The target was a helix-turn-helix protein from Bacteroidota: MTEENTFLYSIGRNIAKLRRKKGLSQLDVCAEIKMEKPNLSSIENGRQNVTSLTLLKIAKAIGVEVKEFFEI

The starting binder was an antibody Fv: VH: EVQLVQSGAEVKKPGSSVKVSCKASGYTFNSYLISWVRQAPGQGLEWMGEILPIFGSAYYAQKFQGRVTITADESTSTAYMELSSLRSEDTAVYYCARRVPGLPGVLDYWGQGTLVTVSS VL: NFMLTQPHSVSESPGKTVTISCTRSSGSIGNNPVQWYQQRPGSAPTTVIYRNSNRPSGVPDRFSGSIDSSSNSASLTISGLKTEDEADYYCQSLDTITDSLVFGGGTKLTVL

Co-folded model of the target and the binder:
């Protein structure tokens, strides 16, 4: 597993953990940010490298700060 | 006024399919989810799945995966639920209900229900 | 991946108060807010409580909802019971592990 793949996986798992802690389904977030469900699923599973602005949209939809996605 | 108006009752033979419609009005159709919930005679409520009409993003309860297809037509503000390979135990009232993404888990308006009877 | 368990039936006299319980099998009741639906005979469900304790517009304030972490349950309380309250009542939560809506088995309320 490459360092990059490990990093993306860590970010994606933190997104999923924070989303669940806030009581949100993936479709709840998709509705808020107008994103396709396979796309959010791919992000949460570390299969996509996304822009910081995309992470900001997700953080706002979940109701957390974007820095929380990076807390290992 | 939010309304969800469903198609009429259906009688089906085992092995066939049924497609129930749910026409929404009074709100921005693309901004809310539509859930499908069924109720067999004398039984409780059972969630089947839901759709976010923008992009056609559907998600299904594991029990129904492979037999149910949920779609939406934005131009007519109508959601559809199709259940295939029907069995007698699929006899139920099928409801559509609006799910509010800003209030996770909440179903706030329900259709009137559609009775689907599966008999030989 | 949790279940919600309700008593099969409850009964009480007009003017009295009844409480319907909804016990969560795993994970905390506080993790996923609870909705309550009323279903009168022959009718579609209607929402009487959402997100533990909120009433939709038009629902009388004699309907109230609460959660209790010590028993891991939610409760629907109906005070000043009227004969029109005779219905089936369902609790429900969103399970964010499976992204599925989970319903309780339902409780038949009889108003004698």

The site ran from target Arg19 to Pro38 and came to include Ala61. Residues are numbered sequentially along each chain; antibody residues are marked heavy or light, and all others are the target's. Initially, CDR-L3 covered Arg19 to Gln26, CDR-H3 met Leu24, Ser25, Asp28 and Ala31, CDR-H1 rested on Leu27, and CDR-H2 stretched from Leu27 to Lys37. All structures and binding outcomes were computed predictions, not experimental measurements. Each round altered the best design so far, the incumbent.

Round 1 made light Ile97→Glu and light Asp99→Tyr, and predicted affinity decreased sharply. Light Ile97 had rested on Arg20, while light Asp99 had formed a salt bridge with Arg19, touched Ser25 and hydrogen-bonded to the Gln26 backbone. The variant could not be placed reliably, but tyrosine lacks the charge that bridge requires.

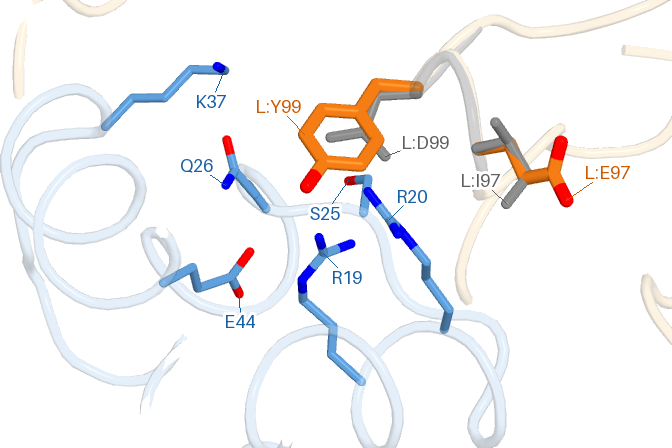
Light Asp99→Tyr and Ile97→Glu, overlaid on the incumbent's pose, with old side chains gray, new ones orange and target residues, including Arg19, Arg20 and Gln26, blue. These views use one predicted model apiece and draw its polar contacts as dashes; the discussion ignores those that don't recur across predictions.

In round 2, light Thr96→Ala with light Asp99→Ser was strongly disfavored by the calculation. Light Thr96 had lain against Arg20, Gly23 and Leu24, with a backbone hydrogen bond to Arg20. No dependable complex emerged; the smaller side chains probably sacrificed both packing and charge pairing.

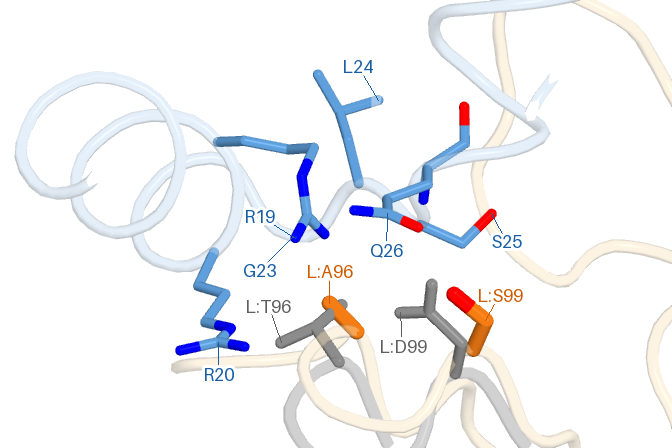
Light Thr96→Ala and Asp99→Ser, overlaid on the incumbent's pose near target Arg19, Arg20 and Leu24.

Round 3, heavy Phe55→Tyr and heavy Pro104→Thr, was predicted to diminish binding. The tyrosine kept the ring's contacts with Lys34, Met35 and Glu36, whereas the threonine traded Leu24 and Asp28 for Gly23. Losing the rigid proline therefore seemed the likelier cause.

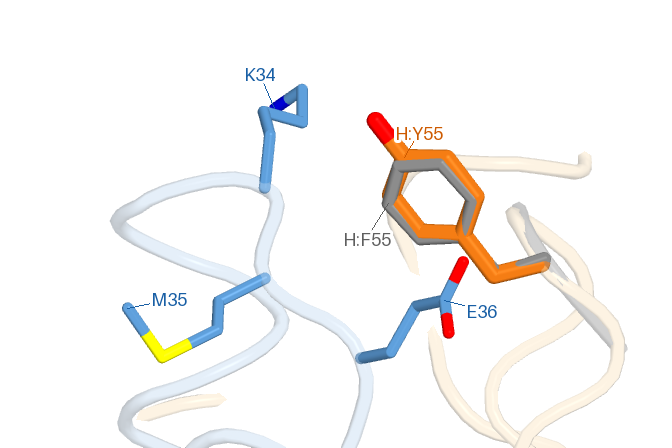
Heavy Phe55→Tyr beside target Lys34, Met35 and Glu36.

With heavy Leu33→Val and light Thr96→Val in round 4, predicted affinity decreased greatly. The binding geometry became uncertain. Valine may have been too short to reach Leu27 as heavy Leu33 had, and at light 96 it kept threonine's shape but removed its hydroxyl.

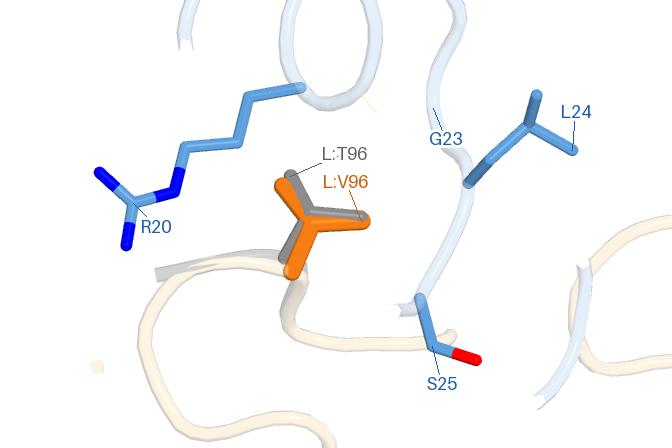
Light Thr96→Val beside target Arg20, Gly23 and Leu24.

Round 5 paired heavy Tyr59→Met with light Asp99→Lys and was heavily disfavored by the calculation. The ring that had lain against Lys37 was gone, and a positive charge replaced the partner of Arg19. Repulsion was plausible, though no trustworthy structure showed it.

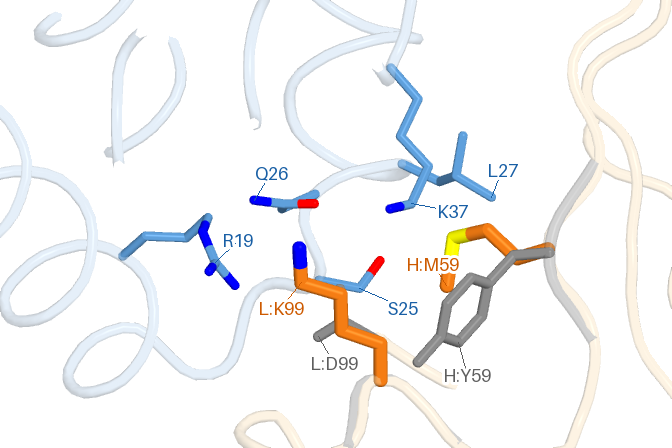
Light Asp99→Lys and heavy Tyr59→Met, overlaid on the incumbent's pose near target Arg19 and Lys37.

Heavy Pro104→Arg and light Asn32→Ser, in round 6, were predicted to diminish binding. The arginine lay against Gly23 and Leu24 but, despite its charge, lost the proline's contact with Asp28. The serine gave up a glancing contact with Gly23, and new packing of light Leu94 against Leu24 apparently did not compensate.

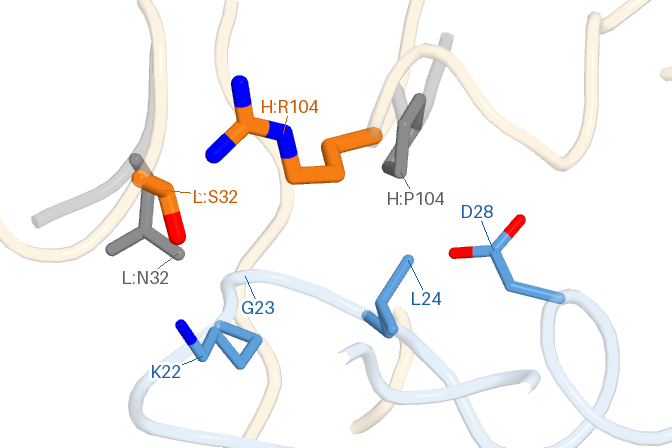
Heavy Pro104→Arg and light Asn32→Ser near target Gly23, Leu24 and Asp28.

Round 7 introduced heavy Tyr59→Arg and heavy Pro104→Met, and predicted affinity decreased steeply. The complex was poorly defined. Arginine may have been repelled by Lys37, the tyrosine's former partner, while methionine may have loosened the loop over Leu24 and Asp28.

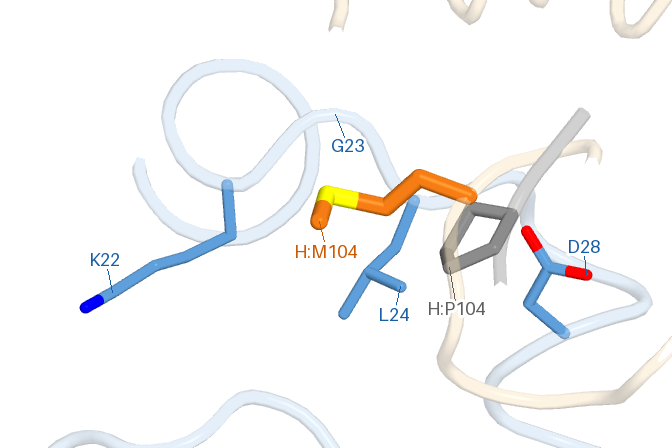
Heavy Pro104→Met near target Gly23, Leu24 and Asp28.

In round 8, heavy Leu33→Phe and heavy Leu52→Trp were strongly disfavored by the calculation. Both leucines had touched Leu27, and heavy Leu52 also met Cys30 and Ala31. No convincing arrangement was found, perhaps because two aromatic side chains overcrowded this helix face.

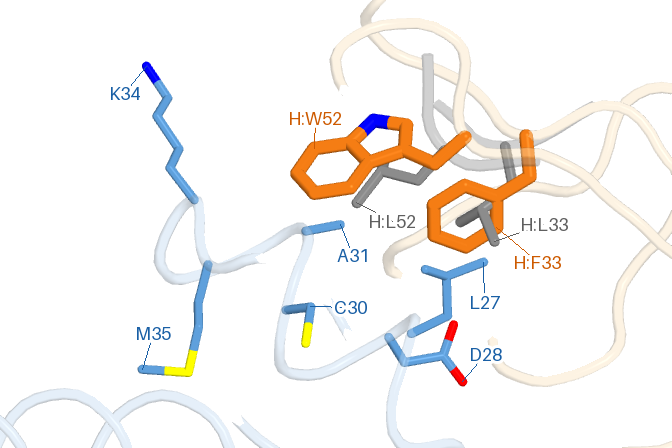
Heavy Leu52→Trp and Leu33→Phe near target Leu27, Cys30 and Ala31.

Round 9 combined heavy Leu52→Ala with heavy Phe55→Asn, and predicted affinity decreased. The alanine only grazed Leu27 and Ala31, heavy Pro101 lost Ala31, and heavy Pro104 exchanged Asp28 for Gly23. The lost packing seemingly outweighed new hydrogen bonds from heavy Asn55 and heavy Ser57 to the backbones of Met35 and Lys37, respectively.

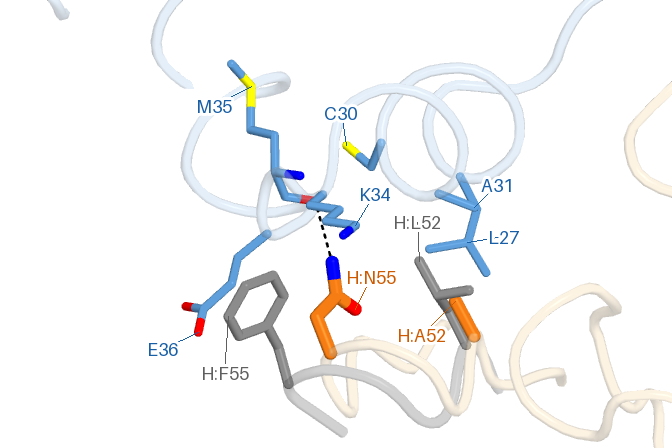
Heavy Phe55→Asn and Leu52→Ala near target Leu27, Ala31 and Met35.

Heavy Leu52→Tyr and light Leu94→Gln, in round 10, were predicted to diminish binding greatly. The variant had no reliable placement. Tyrosine may have crowded Leu27, Cys30 and Ala31, while glutamine put a polar group where light Leu94 had leaned on Ser25.

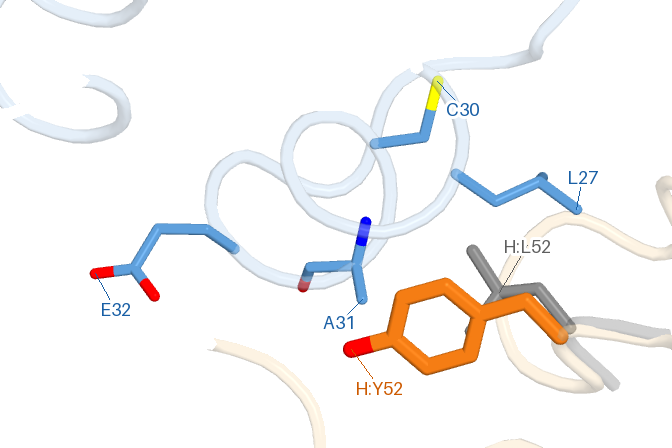
Heavy Leu52→Tyr, overlaid on the incumbent's pose near target Leu27, Cys30 and Ala31.

Round 11 joined light Asn32→Ser to light Asp99→Lys, and predicted affinity decreased sharply. New contacts could not be assigned. Since light Asn32 had merely brushed Gly23, the charge reversal opposite Arg19 was the stronger suspect, and the starting design remained the incumbent.

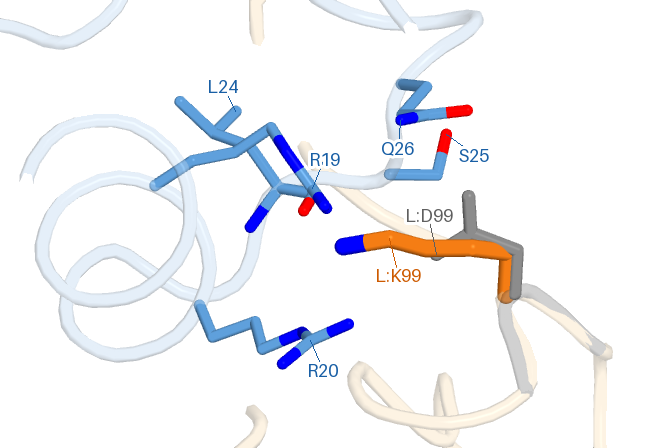
Light Asp99→Lys, overlaid on the incumbent's pose near target Arg19, Ser25 and Gln26.

In round 12, heavy Ile54→Leu and heavy Ala58→Phe were favored by the calculation and carried forward. The leucine still lay against Lys34, and the phenylalanine lightly touched Leu27 and Lys37, where alanine had made no lasting contact. Heavy Ser57 gained a hydrogen bond to the Lys37 backbone as heavy Leu52 lost Leu27, suggesting that CDR-H2 had settled differently. Neither change could be credited alone.

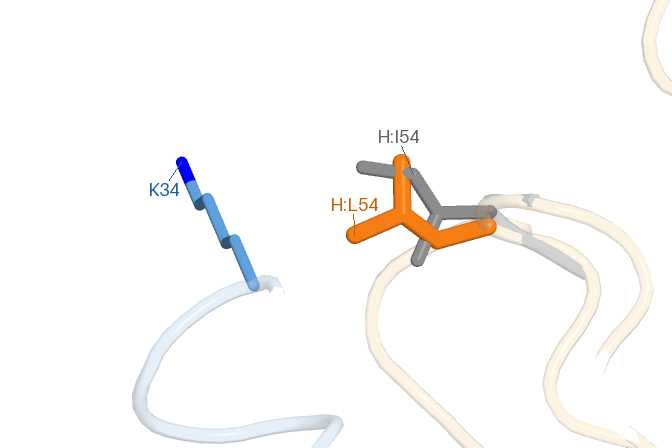
Heavy Ile54→Leu beside target Lys34.

Round 13, heavy Phe58→Thr and heavy Pro104→Asn, was predicted to diminish binding relative to the new incumbent. The threonine still grazed Leu27 and Lys37, but heavy Ser57 lost its hydrogen bond. The asparagine exchanged packing against Leu24 and Asp28 for hydrogen bonds to the Lys22 and Gly23 backbones, and heavy Gly102 gained a backbone hydrogen bond to Asp28. Such bonds compete with water and may not have repaid the losses.

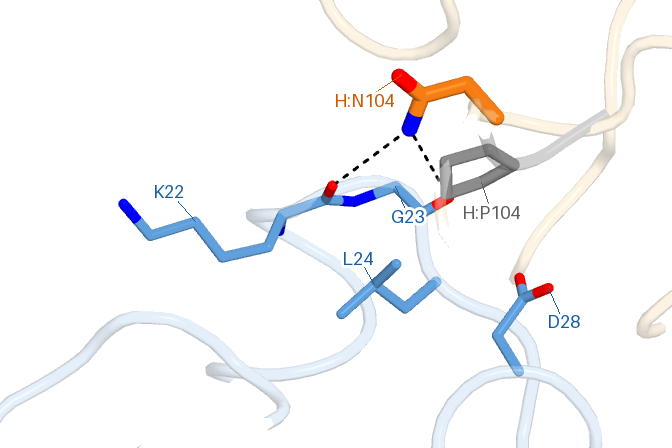
Heavy Pro104→Asn near target Lys22, Gly23, Leu24 and Asp28.

With heavy Gly102→Met and heavy Val106→Leu in round 14, predicted affinity increased, and both entered the incumbent. Where glycine had made no stable contact, the flexible, nonpolar methionine reached Leu24, Asp28, Glu32 and Ala61, while heavy Pro104 shifted from Asp28 to Gly23. Heavy 106 stayed out of the interface, so the methionine's packing was the likelier explanation, although it was not tested alone.

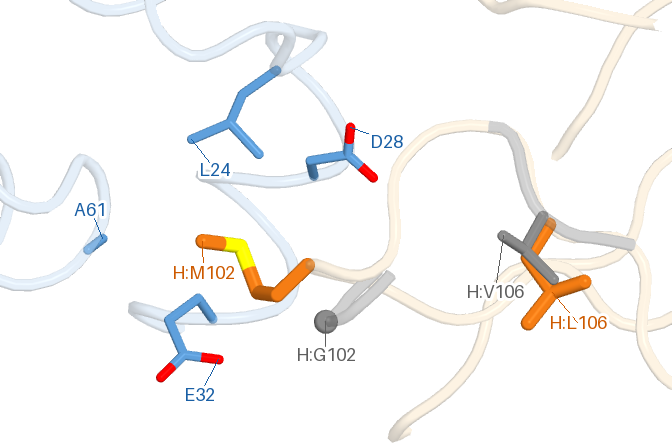
Heavy Gly102→Met and Val106→Leu with target Leu24, Asp28, Glu32 and Ala61.

Round 15 made heavy Leu54→Trp and light Asp99→Met, a pair heavily disfavored by the calculation. The methionine touched Ser25 and Gln26 without the aspartate's salt bridge or hydrogen bond, and light Thr96 lost its bond to Arg20. The tryptophan kept Lys34, but neighboring heavy Phe55 lost Lys34 and Met35, so both ends of the interface appeared to suffer.

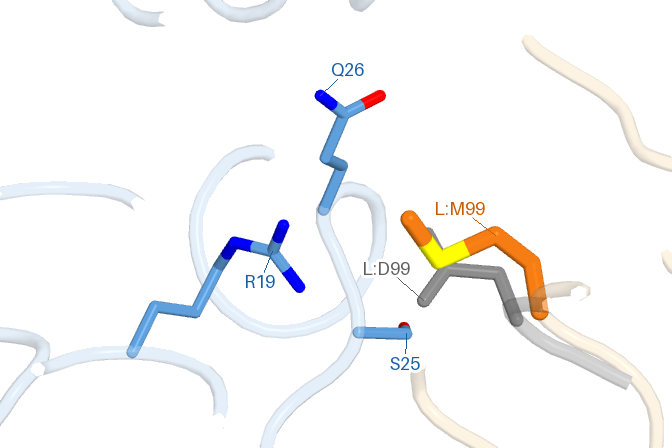
Light Asp99→Met beside target Arg19, Ser25 and Gln26.

Heavy Phe55→Asn and heavy Leu103→Gln, in round 16, were predicted to boost binding and were retained. The asparagine gave up the ring's packing against Lys34 and Met35, kept Glu36 and hydrogen-bonded to the Met35 backbone, while heavy Ser57 added packing against Lys37. Heavy 103 had no persistent contact before or after, so contacts did not explain its role. The asparagine had also appeared in round 9, suggesting that heavy Leu52→Ala was the liability there, although the backgrounds differed.

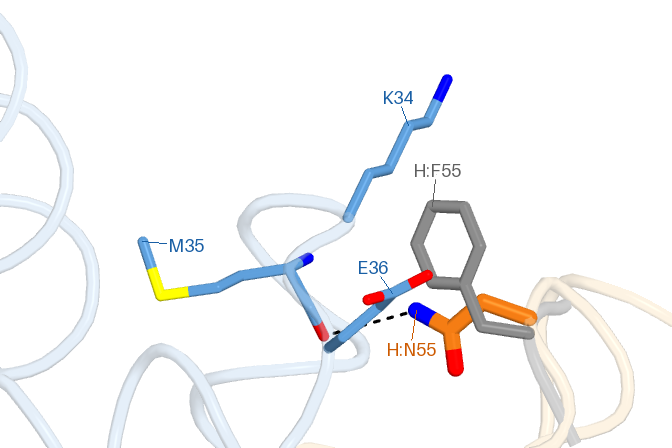
Heavy Phe55→Asn beside target Lys34, Met35 and Glu36.

Round 17 introduced heavy Asn55→Arg and light Asp99→Thr, and predicted affinity decreased greatly. The arginine formed a salt bridge with Glu36 but surrendered the Met35 hydrogen bond. The threonine lost Arg19 and Gln26 and scarcely reached Ser25, and light Thr96 again lost its bond to Arg20. One new ion pair apparently could not replace this network.

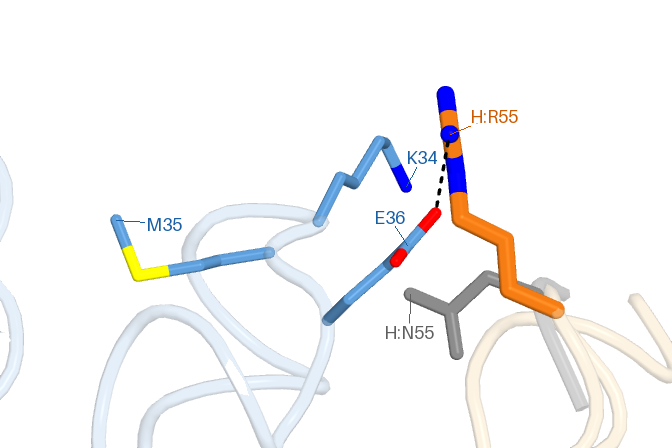
Heavy Asn55→Arg beside target Lys34, Met35 and Glu36.

In round 18, heavy Leu52→Ala and light Leu94→Phe were strongly disfavored by the calculation. The alanine no longer reached Cys30 or Ala31, and the phenylalanine kept Ser25 but lost Leu24, which light Leu94 had by then acquired. Heavy Asn55, heavy Ser57 and heavy Pro101 also lost packing, consistent with a wider loosening.

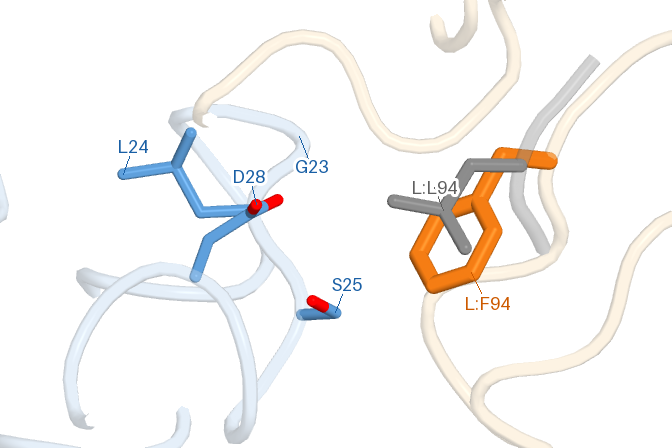
Light Leu94→Phe near target Leu24, Ser25 and Asp28.

The best design overall came from round 16, with predicted affinity greatly increased over the start. It carried the heavy changes Ile54→Leu, Phe55→Asn, Ala58→Phe, Gly102→Met, Leu103→Gln and Val106→Leu, and its interface was modelled with confidence.

Its sequence was: VH: EVQLVQSGAEVKKPGSSVKVSCKASGYTFNSYLISWVRQAPGQGLEWMGEILPLNGSFYYAQKFQGRVTITADESTSTAYMELSSLRSEDTAVYYCARRVPMQPGLLDYWGQGTLVTVSS VL: NFMLTQPHSVSESPGKTVTISCTRSSGSIGNNPVQWYQQRPGSAPTTVIYRNSNRPSGVPDRFSGSIDSSSNSASLTISGLKTEDEADYYCQSLDTITDSLVFGGGTKLTVL

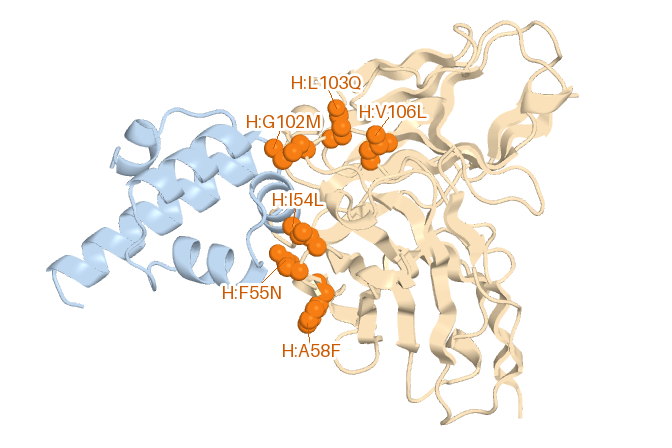
The final complex, with the target pale blue, the binder pale orange and side chains differing from the start as orange spheres.

Because changes came in pairs, preferences at single positions remained inferences. The predictions favored aspartate at light 99 opposite Arg19 and the Gln26 backbone, with light Leu94, Thr96 and Ile97 covering Arg20 to Ser25. Along the Leu27 to Glu32 helix, they favored medium-sized aliphatic side chains at heavy 33 and 52, a long nonpolar one at heavy 102 and proline nearby at heavy 104; heavy Arg99, never varied, paired with Asp28. Around Lys34 to Lys37, they favored heavy Leu54, Phe58 and Tyr59, with the small polar heavy Asn55 and Ser57 bonding to the target backbone. They disfavored every design that replaced light Asp99, heavy Tyr59 or heavy Pro104, or that enlarged or shortened heavy Leu33 or Leu52, even when new polar contacts formed in exchange.